# Fitting a helical minibinder to a C1q domain-containing protein

How can a pair of helices satisfy a surface made mostly of loops? This site, on a C1q domain-containing protein from Euteleosteomorpha, mixes positive charges, exposed nonpolar side chains and polar groups that give up water when covered. All structures and outcomes here come from computer prediction, not from experiment.

Target sequence: KYCSLKQPQISLMFTCPCSIEQEVDELKRENTDRPKVAFSAALGRPVGPFNTVVTLVYNNVITNIGNAYSPVTGAFTAPVRGVYYIRFTGMDNRISKRVGVSMKKNGKYHIMWAGQKNLADYQYVSNAVILELEERDVINMELDAGFRLYDDHDKHSIFSVFLLFPM

Starting binder, 76 residues: GDDDDDDDEEREQSYRAVLYEIQQILEESGGKLTRREIEILAAHVAVFLQDLAEDGDEELYNSYYEIFVKLLRMLQ

The predicted pose of the binder on its target:
């Protein structure tokens, strides 16, 4: 669909780049087709301790655009290659105990950890990273043996990921 | 010591809570789980079984074992 073009030298009324409407339509389609990936979930209850390392499952899903997080497995699976922002917050309030959480990629590559031993009061731990992920890369959180996390309806312990841009 | 007893109780509470959550998932969404989700869930349950076999409540172990068998049958 094209607009009529007008000549500016003789008649300034003859100008309408007909291809502009086509470019706008293409940009709208490209924007609609952009991958949308954003997730946050909270633990929703206290977890731990265990005598082994366990995978954390954040059952209290707040947002899961793109359905990349599974509250069954606790795994975020990158649906597209791209650059992602990843953050977690953990809390515990059990005096003289340990709060902590580890982040893994593909079940074995350690990305980061945050934790505290010998709590004297409520303690929040958090960390964040920007990572390039390949399609199907998996990010999950783990609780180290002997460590704890607290949560309730106030969402103290949260795991979040969103796509900054595809590559 | 006294700290060890508290840890053991908290540990069992955690396993019971996870057990309940898995049972709810299977009752409500079992037919909608992907094969990959079933495989990963089975792997998680296998880790729990190994831990419970060494120093866990027998009833709790048996409950997780039933879930493990069910998950393996779903992969058949």
């Amino acid at each position: 669909k094209y607009c009529s073009l007008k000549q500016p030298q003789i008649s300034l009324m003859f100008t309408c780049p007909c291809s502009i409407e086509q470019e706008v339509d293409e940009l709208k389609r490209e924007n609609t087709d952009r991958p949308k990936v954003a997730f946050s979930a909270a633990l929703g209850r206290p977890v731990g301790p265990f005598n082994t390392v366990v995978t954390l499952v954040y059952n209290n899903v707040i947002t899961n655009i793109g359905n990349a997080y599974s509250p069954v497995t606790g795994a975020f699976t990158a649906p597209v290659r791209g650059v992602y922002y990843i953050r977690f917050t953990g809390m515990d309030n059990r005096i003289s105990k340990r709060v902590g959480v580890s982040m893994k990629k593909n079940g074995k590559y350690h990305i980061m950890w945050a934790g505290q031993k010998n709590l004297a009061d409520y303690q929040y731990v958090s960390n964040a990273v920007i990572l390039e992920l390949e399609e199907r890369d998996v990010i999950n959180m783990e609780l180290d043996a002997g460590f704890r996390l607290y949560d309730d309806h106030d969402k103290h312990s949260i795991f979040s990921v969103f796509l900054l841009f595809p590559m | 010591g006294d700290d060890d007893d508290d840890d053991d109780e908290e540990r069992e509470q955690s396993y019971r809570a996870v057990l309940y959550e898995i049972q709810q998932i299977l009752e409500e969404s079992g037919g909608k789980l992907t094969r990959r989700e079933i495989e990963i869930l089975a792997a998680h349950v296998a880790v729990f079984l190994q831990d419970l076999a060494e120093d866990g409540d027998e009833e709790l172990y048996n409950s997780y074992y039933e879930i493990f068998v069910k998950l393996l049958r779903m992969l058949q």

Each step alters the working design, initially this starting sequence. Changes always refer to the binder.

## The target's Arg45 and the Ser70 loop

Step 1. Binder Glu21, on the first helix, forms a salt bridge with target Arg45 and a hydrogen bond with target Asn59. Is E21R favourable or unfavourable for binding?

Result: Predicted to be strongly unfavourable, and discarded. No reliable pose emerges, probably because an attraction to Arg45 becomes a repulsion.

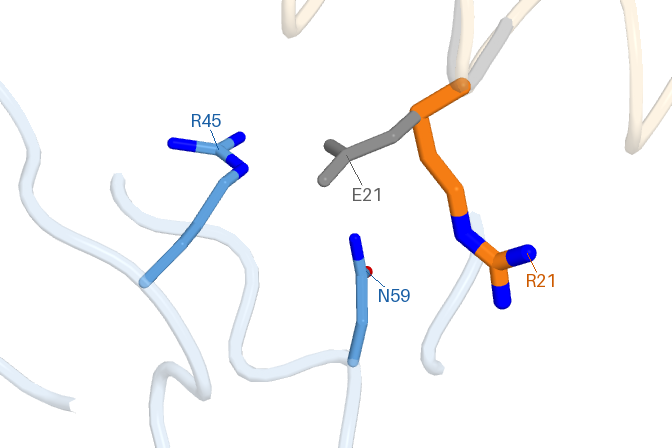
E21R, overlaid on the earlier pose, near target Arg45 and Asn59, with the old side chain gray, the new one orange and target residues blue. Dashes in these pictures mark polar contacts in a single prediction; some don't hold up in repeat predictions, and the text doesn't count them.

Step 2. Binder Ile25 rests on target Val72 and binder Phe48 on target Val54, while binder Gln50 has no lasting contact. True or false: I25V, F48Y and Q50K together would cost some binding.

Result: False; predicted binding improves, and all three enter the working design. Val25 and Tyr48 keep the same nonpolar partners and Lys50 finds none, so the contacts leave the gain unexplained.

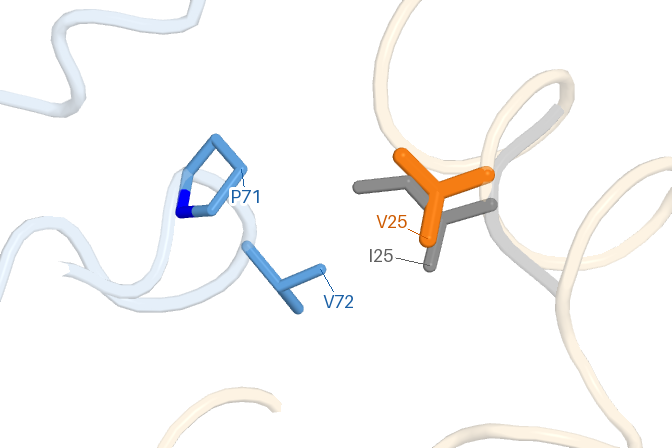
I25V beside target Pro71 and Val72.

Step 3. Binder Glu37, on the second helix, hydrogen-bonds to target Ser70 and lies against target Thr73. How is binding affected by E37R?

Result: Very negatively, in the prediction, so Glu37 stays. The complex cannot be modelled with confidence. Arginine is longer and cannot accept a hydrogen bond from serine, which may explain the loss.

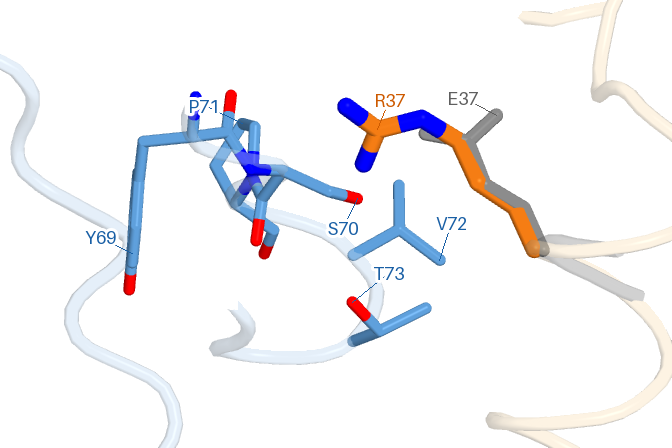
E37R, overlaid on the earlier pose, with target Tyr69 through Thr73.

Step 4. Binder Glu21 engages target Arg45 and Asn59, and binder Ile40 sits against target Thr73. What is the likely effect of E21Q with I40L?

Result: A large predicted loss, with no dependable pose; neither is kept. Glutamine preserves glutamate's shape but lacks the charge for a salt bridge, though leucine's different branching could also contribute.

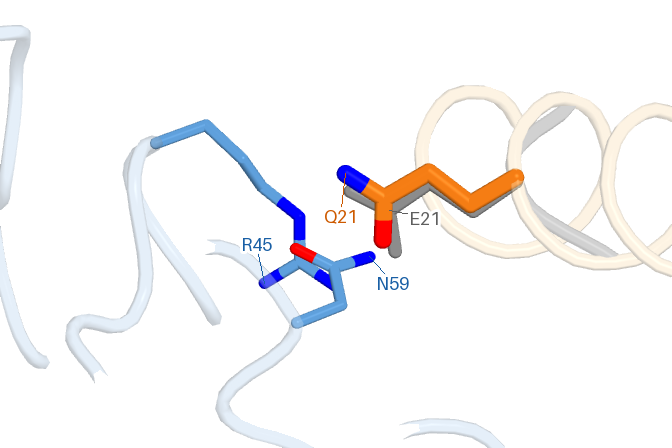
E21Q, overlaid on the earlier pose, near target Arg45 and Asn59.

## Around the target's Phe50 and across the helices

Step 5. Binder Ser14 hydrogen-bonds to the backbone of target Gly48 and nestles against that residue and Phe50. What does S14V do to the strength of the complex?

Result: It greatly weakens the modelled complex, leaving the pose uncertain, and is dropped. Valine has no hydroxyl for that bond, and its branch probably crowds the loop.

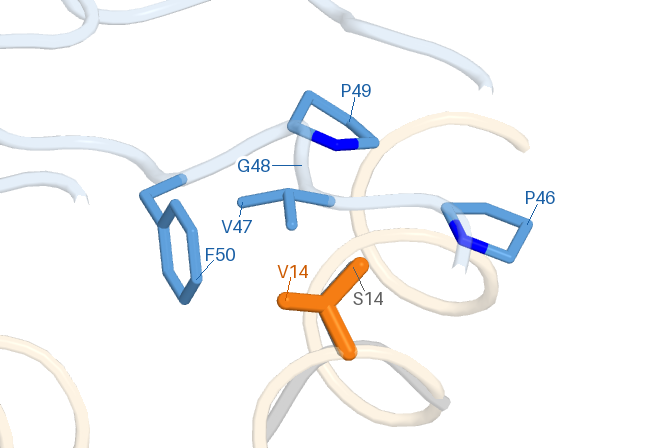
S14V, overlaid on the earlier pose, against target Pro46 through Phe50.

Step 6. Binder Val18 only grazes target Arg45 and Phe50, as binder Val47 does target Thr52 and Val53. Is V18F with V47L favourable or unfavourable?

Result: Predicted to be strongly unfavourable; both valines stay. Binder Phe18 reaches target Val47 and Phe50, binder Leu47 remains marginal, and binder Leu41 now meets target Val72. These added contacts do not account for the loss.

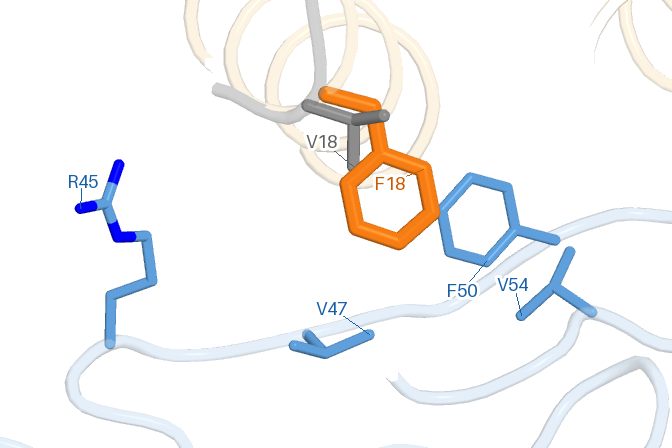
V18F among target Arg45, Val47, Phe50 and Val54.

Step 7. Binder Tyr15 leans on target Phe50, while binder Glu21 pairs with target Arg45. True or false: Y15M with E21Q would cost some binding.

Result: True; much predicted binding is lost, along with any credible pose, and the pair is rejected. E21Q is shared with step 4, which suggests the missing charge matters, though methionine's part is unknown.

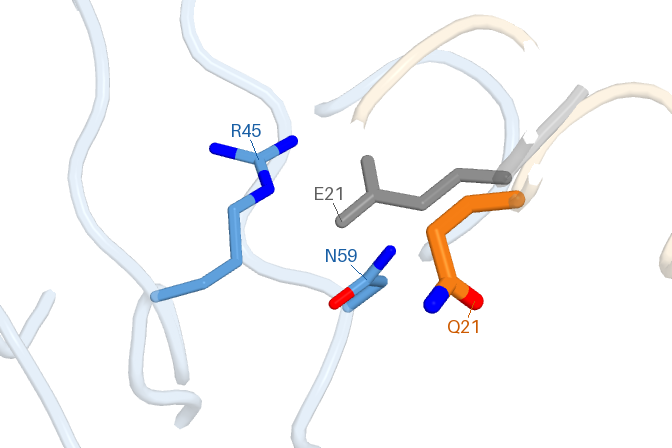
E21Q, overlaid on the earlier pose, beside target Arg45 and Asn59.

Step 8. Binder Glu37 contacts target Ser70 and Thr73, and binder Asp51 touches target Asn51 and Thr52. How is binding affected by E37W with D51L?

Result: Very negatively, by prediction, so both acids remain. The binder has no well-defined placement. Putting greasy side chains against two polar patches is a plausible cause, but either change could dominate.

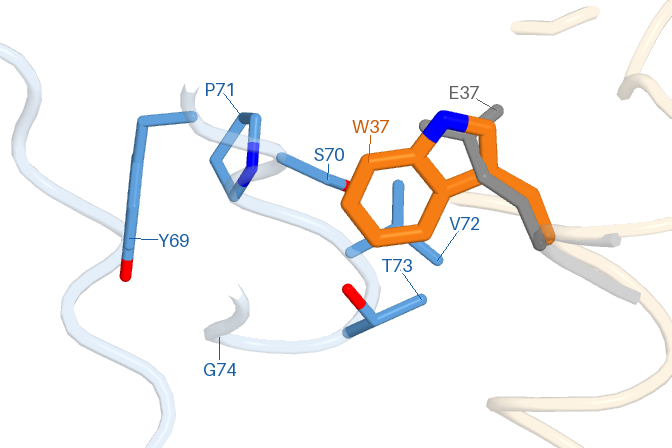
E37W, overlaid on the earlier pose, with target Tyr69 through Gly74.

## The target's Arg94 and Arg148

Step 9. Binder Glu10 forms salt bridges with target Arg94 and Arg148. What is the likely effect of E10D?

Result: A predicted gain, and Asp10 joins the working design. It keeps the Arg148 bridge and also lies against that residue; the Arg94 bridge is absent here but returns in later models. The shorter acid may hold its charge in place with less flexibility to lose.

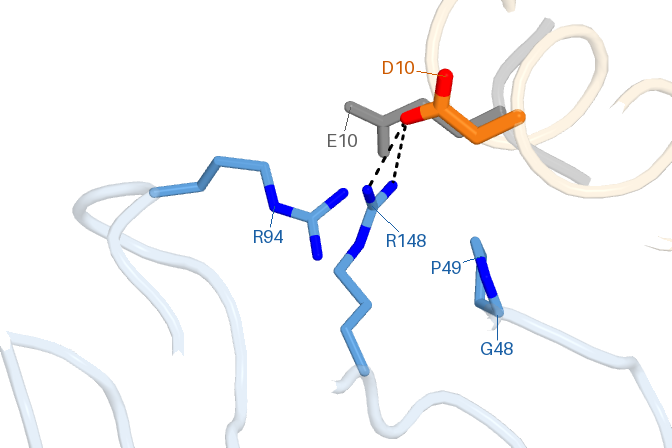
E10D near target Gly48, Pro49, Arg94 and Arg148.

Step 10. Binder Asp3 brushes target Lys97, and binder Asp10 pairs with target Arg148. What do D3E and D10Y do to the strength of the complex?

Result: They weaken it in the model and are set aside. Glu3 still just brushes Lys97, while Tyr10 rests on target Pro49 and Arg94. That packing probably fails to repay the lost salt bridge.

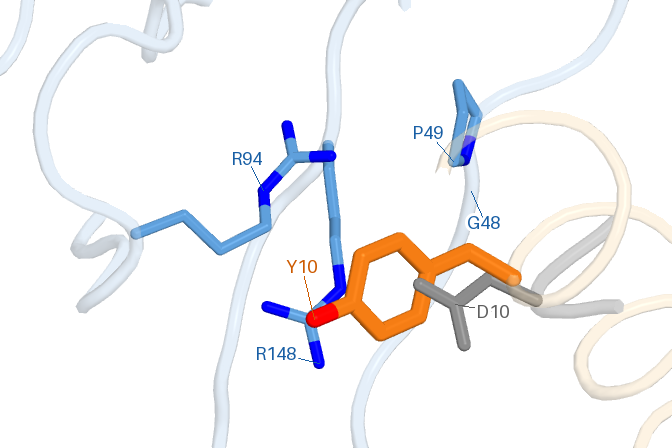
D10Y near target Gly48, Pro49, Arg94 and Arg148.

## From the target's Pro49 loop to its charged flanks

Step 11. Binder Tyr15 lies on target Phe50, and binder Glu54 has no persistent partner. Is Y15L with E54Q favourable or unfavourable?

Result: Predicted to be favourable; both are carried forward. Leu15 retains the Phe50 contact, which binder Tyr48 now shares, and Gln54 skims target Asn51 and Thr52. Binder Asp51 trades its packing on Thr52 for hydrogen bonds to the backbone of both residues. The loop may seat better, though neither change can be credited alone.

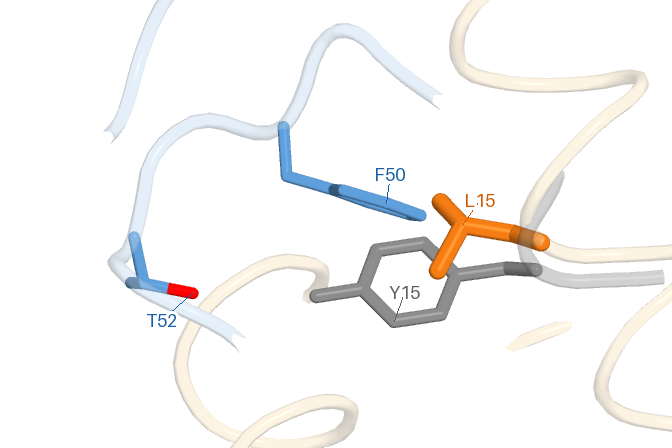
Y15L beside target Phe50 and Thr52.

Step 12. Binder Asp6 is in faint contact with target Lys97, binder Leu19 has no regular target contact, and binder Asp51 bonds to the backbone of target Asn51 and Thr52. True or false: D6E, L19A and D51N would cost some binding.

Result: True; the predicted loss is large, no trustworthy pose remains, and none is kept. Asparagine may accept those hydrogen bonds less well, or alanine may loosen the binder's own packing.

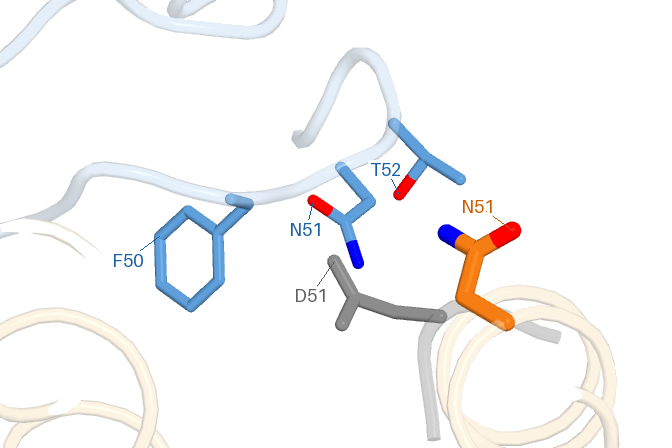
D51N, overlaid on the earlier pose, by target Phe50, Asn51 and Thr52.

Step 13. Binder Asp7 bridges target Lys97 and Arg148 and touches Pro49; binder Arg11 lies along target Pro49 and Asn51; binder Glu21 pairs with target Arg45. How is binding affected by D7V, R11Y and E21W?

Result: Very negatively, as computed, and all are discarded. The pose becomes unreliable, plausibly because acids facing three positive side chains disappear at once.

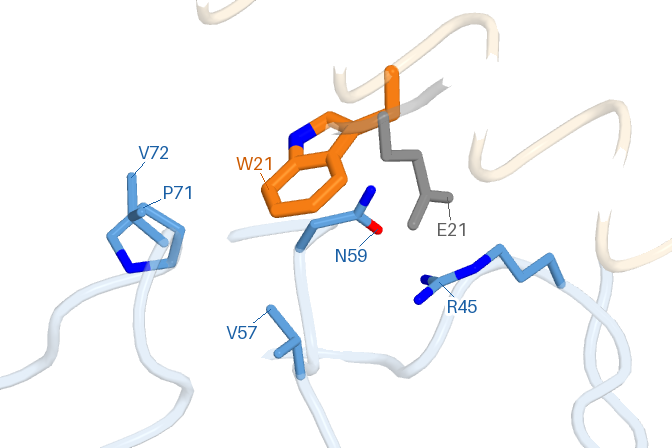
E21W with target Arg45, Val57, Asn59, Pro71 and Val72.

Step 14. Binder Asp10 bridges target Arg94 and Arg148, binder Glu21 bridges target Arg45, and binder Tyr48 covers target Phe50 and Val54. What is the likely effect of D10Y, E21H and Y48W?

Result: A large predicted loss, without a convincing pose, so the working design stands. Removing two arginine partners seems sufficient explanation; tryptophan's own effect is unresolved.

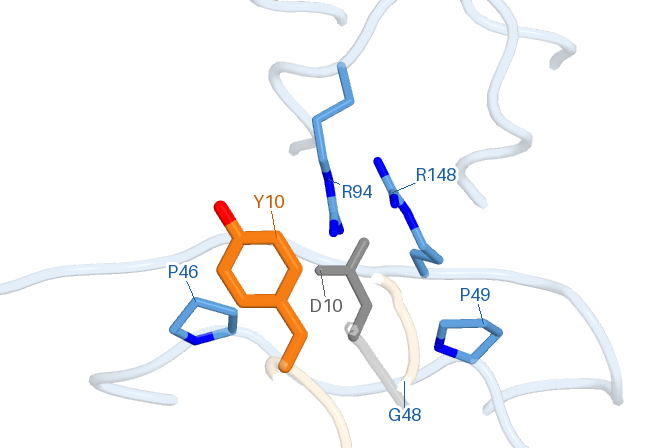
D10Y with target Pro46, Gly48, Pro49, Arg94 and Arg148.

Step 15. Binder Arg11 touches target Pro49 and Asn51, binder Leu15 meets target Phe50, and binder Val47 grazes target Thr52 through Val54. What do R11K, L15D and V47A do to the strength of the complex?

Result: They sharply weaken the predicted complex, whose arrangement is now uncertain, and are dropped. A carboxylate against Phe50's ring is a likely liability, although the other changes also trim packing surface.

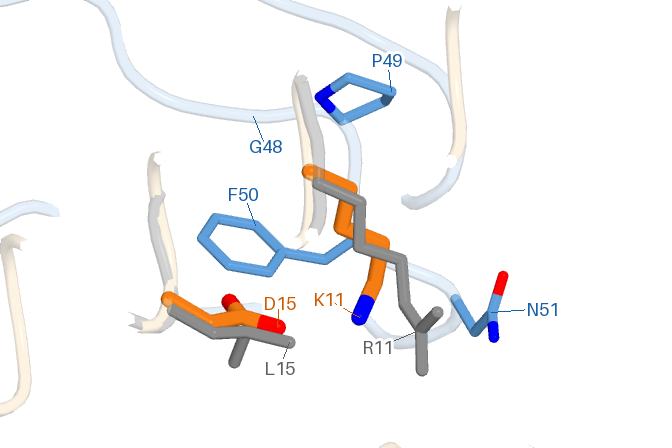
R11K and L15D, overlaid on the earlier pose, along target Gly48 through Asn51.

Step 16. Binder Asp6 only just reaches target Lys97. Is D6E favourable or unfavourable?

Result: Neither; it looks neutral in the prediction, and Asp6 stays. Glu6 forms a salt bridge with Lys97, perhaps too exposed to water to add much. This points to L19A or D51N as the trouble in step 12.

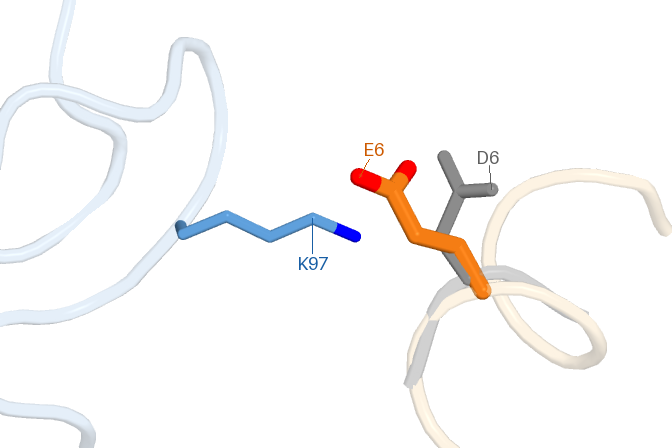
D6E beside target Lys97.

## What the target asks of a binder

The best design, from step 11, carries E10D, Y15L, I25V, F48Y, Q50K and E54Q. It has a confidently modelled interface and is predicted to bind far better than the start.

Final sequence: GDDDDDDDEDREQSLRAVLYEIQQVLEESGGKLTRREIEILAAHVAVYLKDLAQDGDEELYNSYYEIFVKLLRMLQ

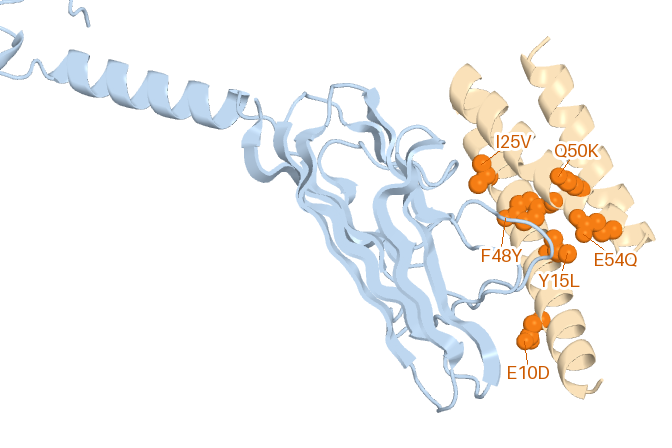
The final complex, with the target pale blue, the binder pale orange and side chains that differ from the start as orange spheres.

The predictions favour acids facing the target's positive charges: binder Glu21 at Arg45, Asp10 (preferred to glutamate) at Arg94 and Arg148, and Asp7 at Lys97 and Arg148. They also favour polar partners for the loops: binder Ser14 at the Gly48 backbone, Glu37 at Ser70, and Asp51 at the Asn51 and Thr52 backbone. The evidence for Asp7 and Asp51 comes only from combined changes.

Nonpolar packing completes the modelled interface, with binder Leu15 and Tyr48 on target Phe50, Val25 and Leu33 on target Val72, and Ile40 and His44 on target Thr73. The predictions argue against reversing or removing the interface's negative charges, replacing Ser14 with a branched nonpolar residue, or assuming that extra bulk or another peripheral salt bridge will help.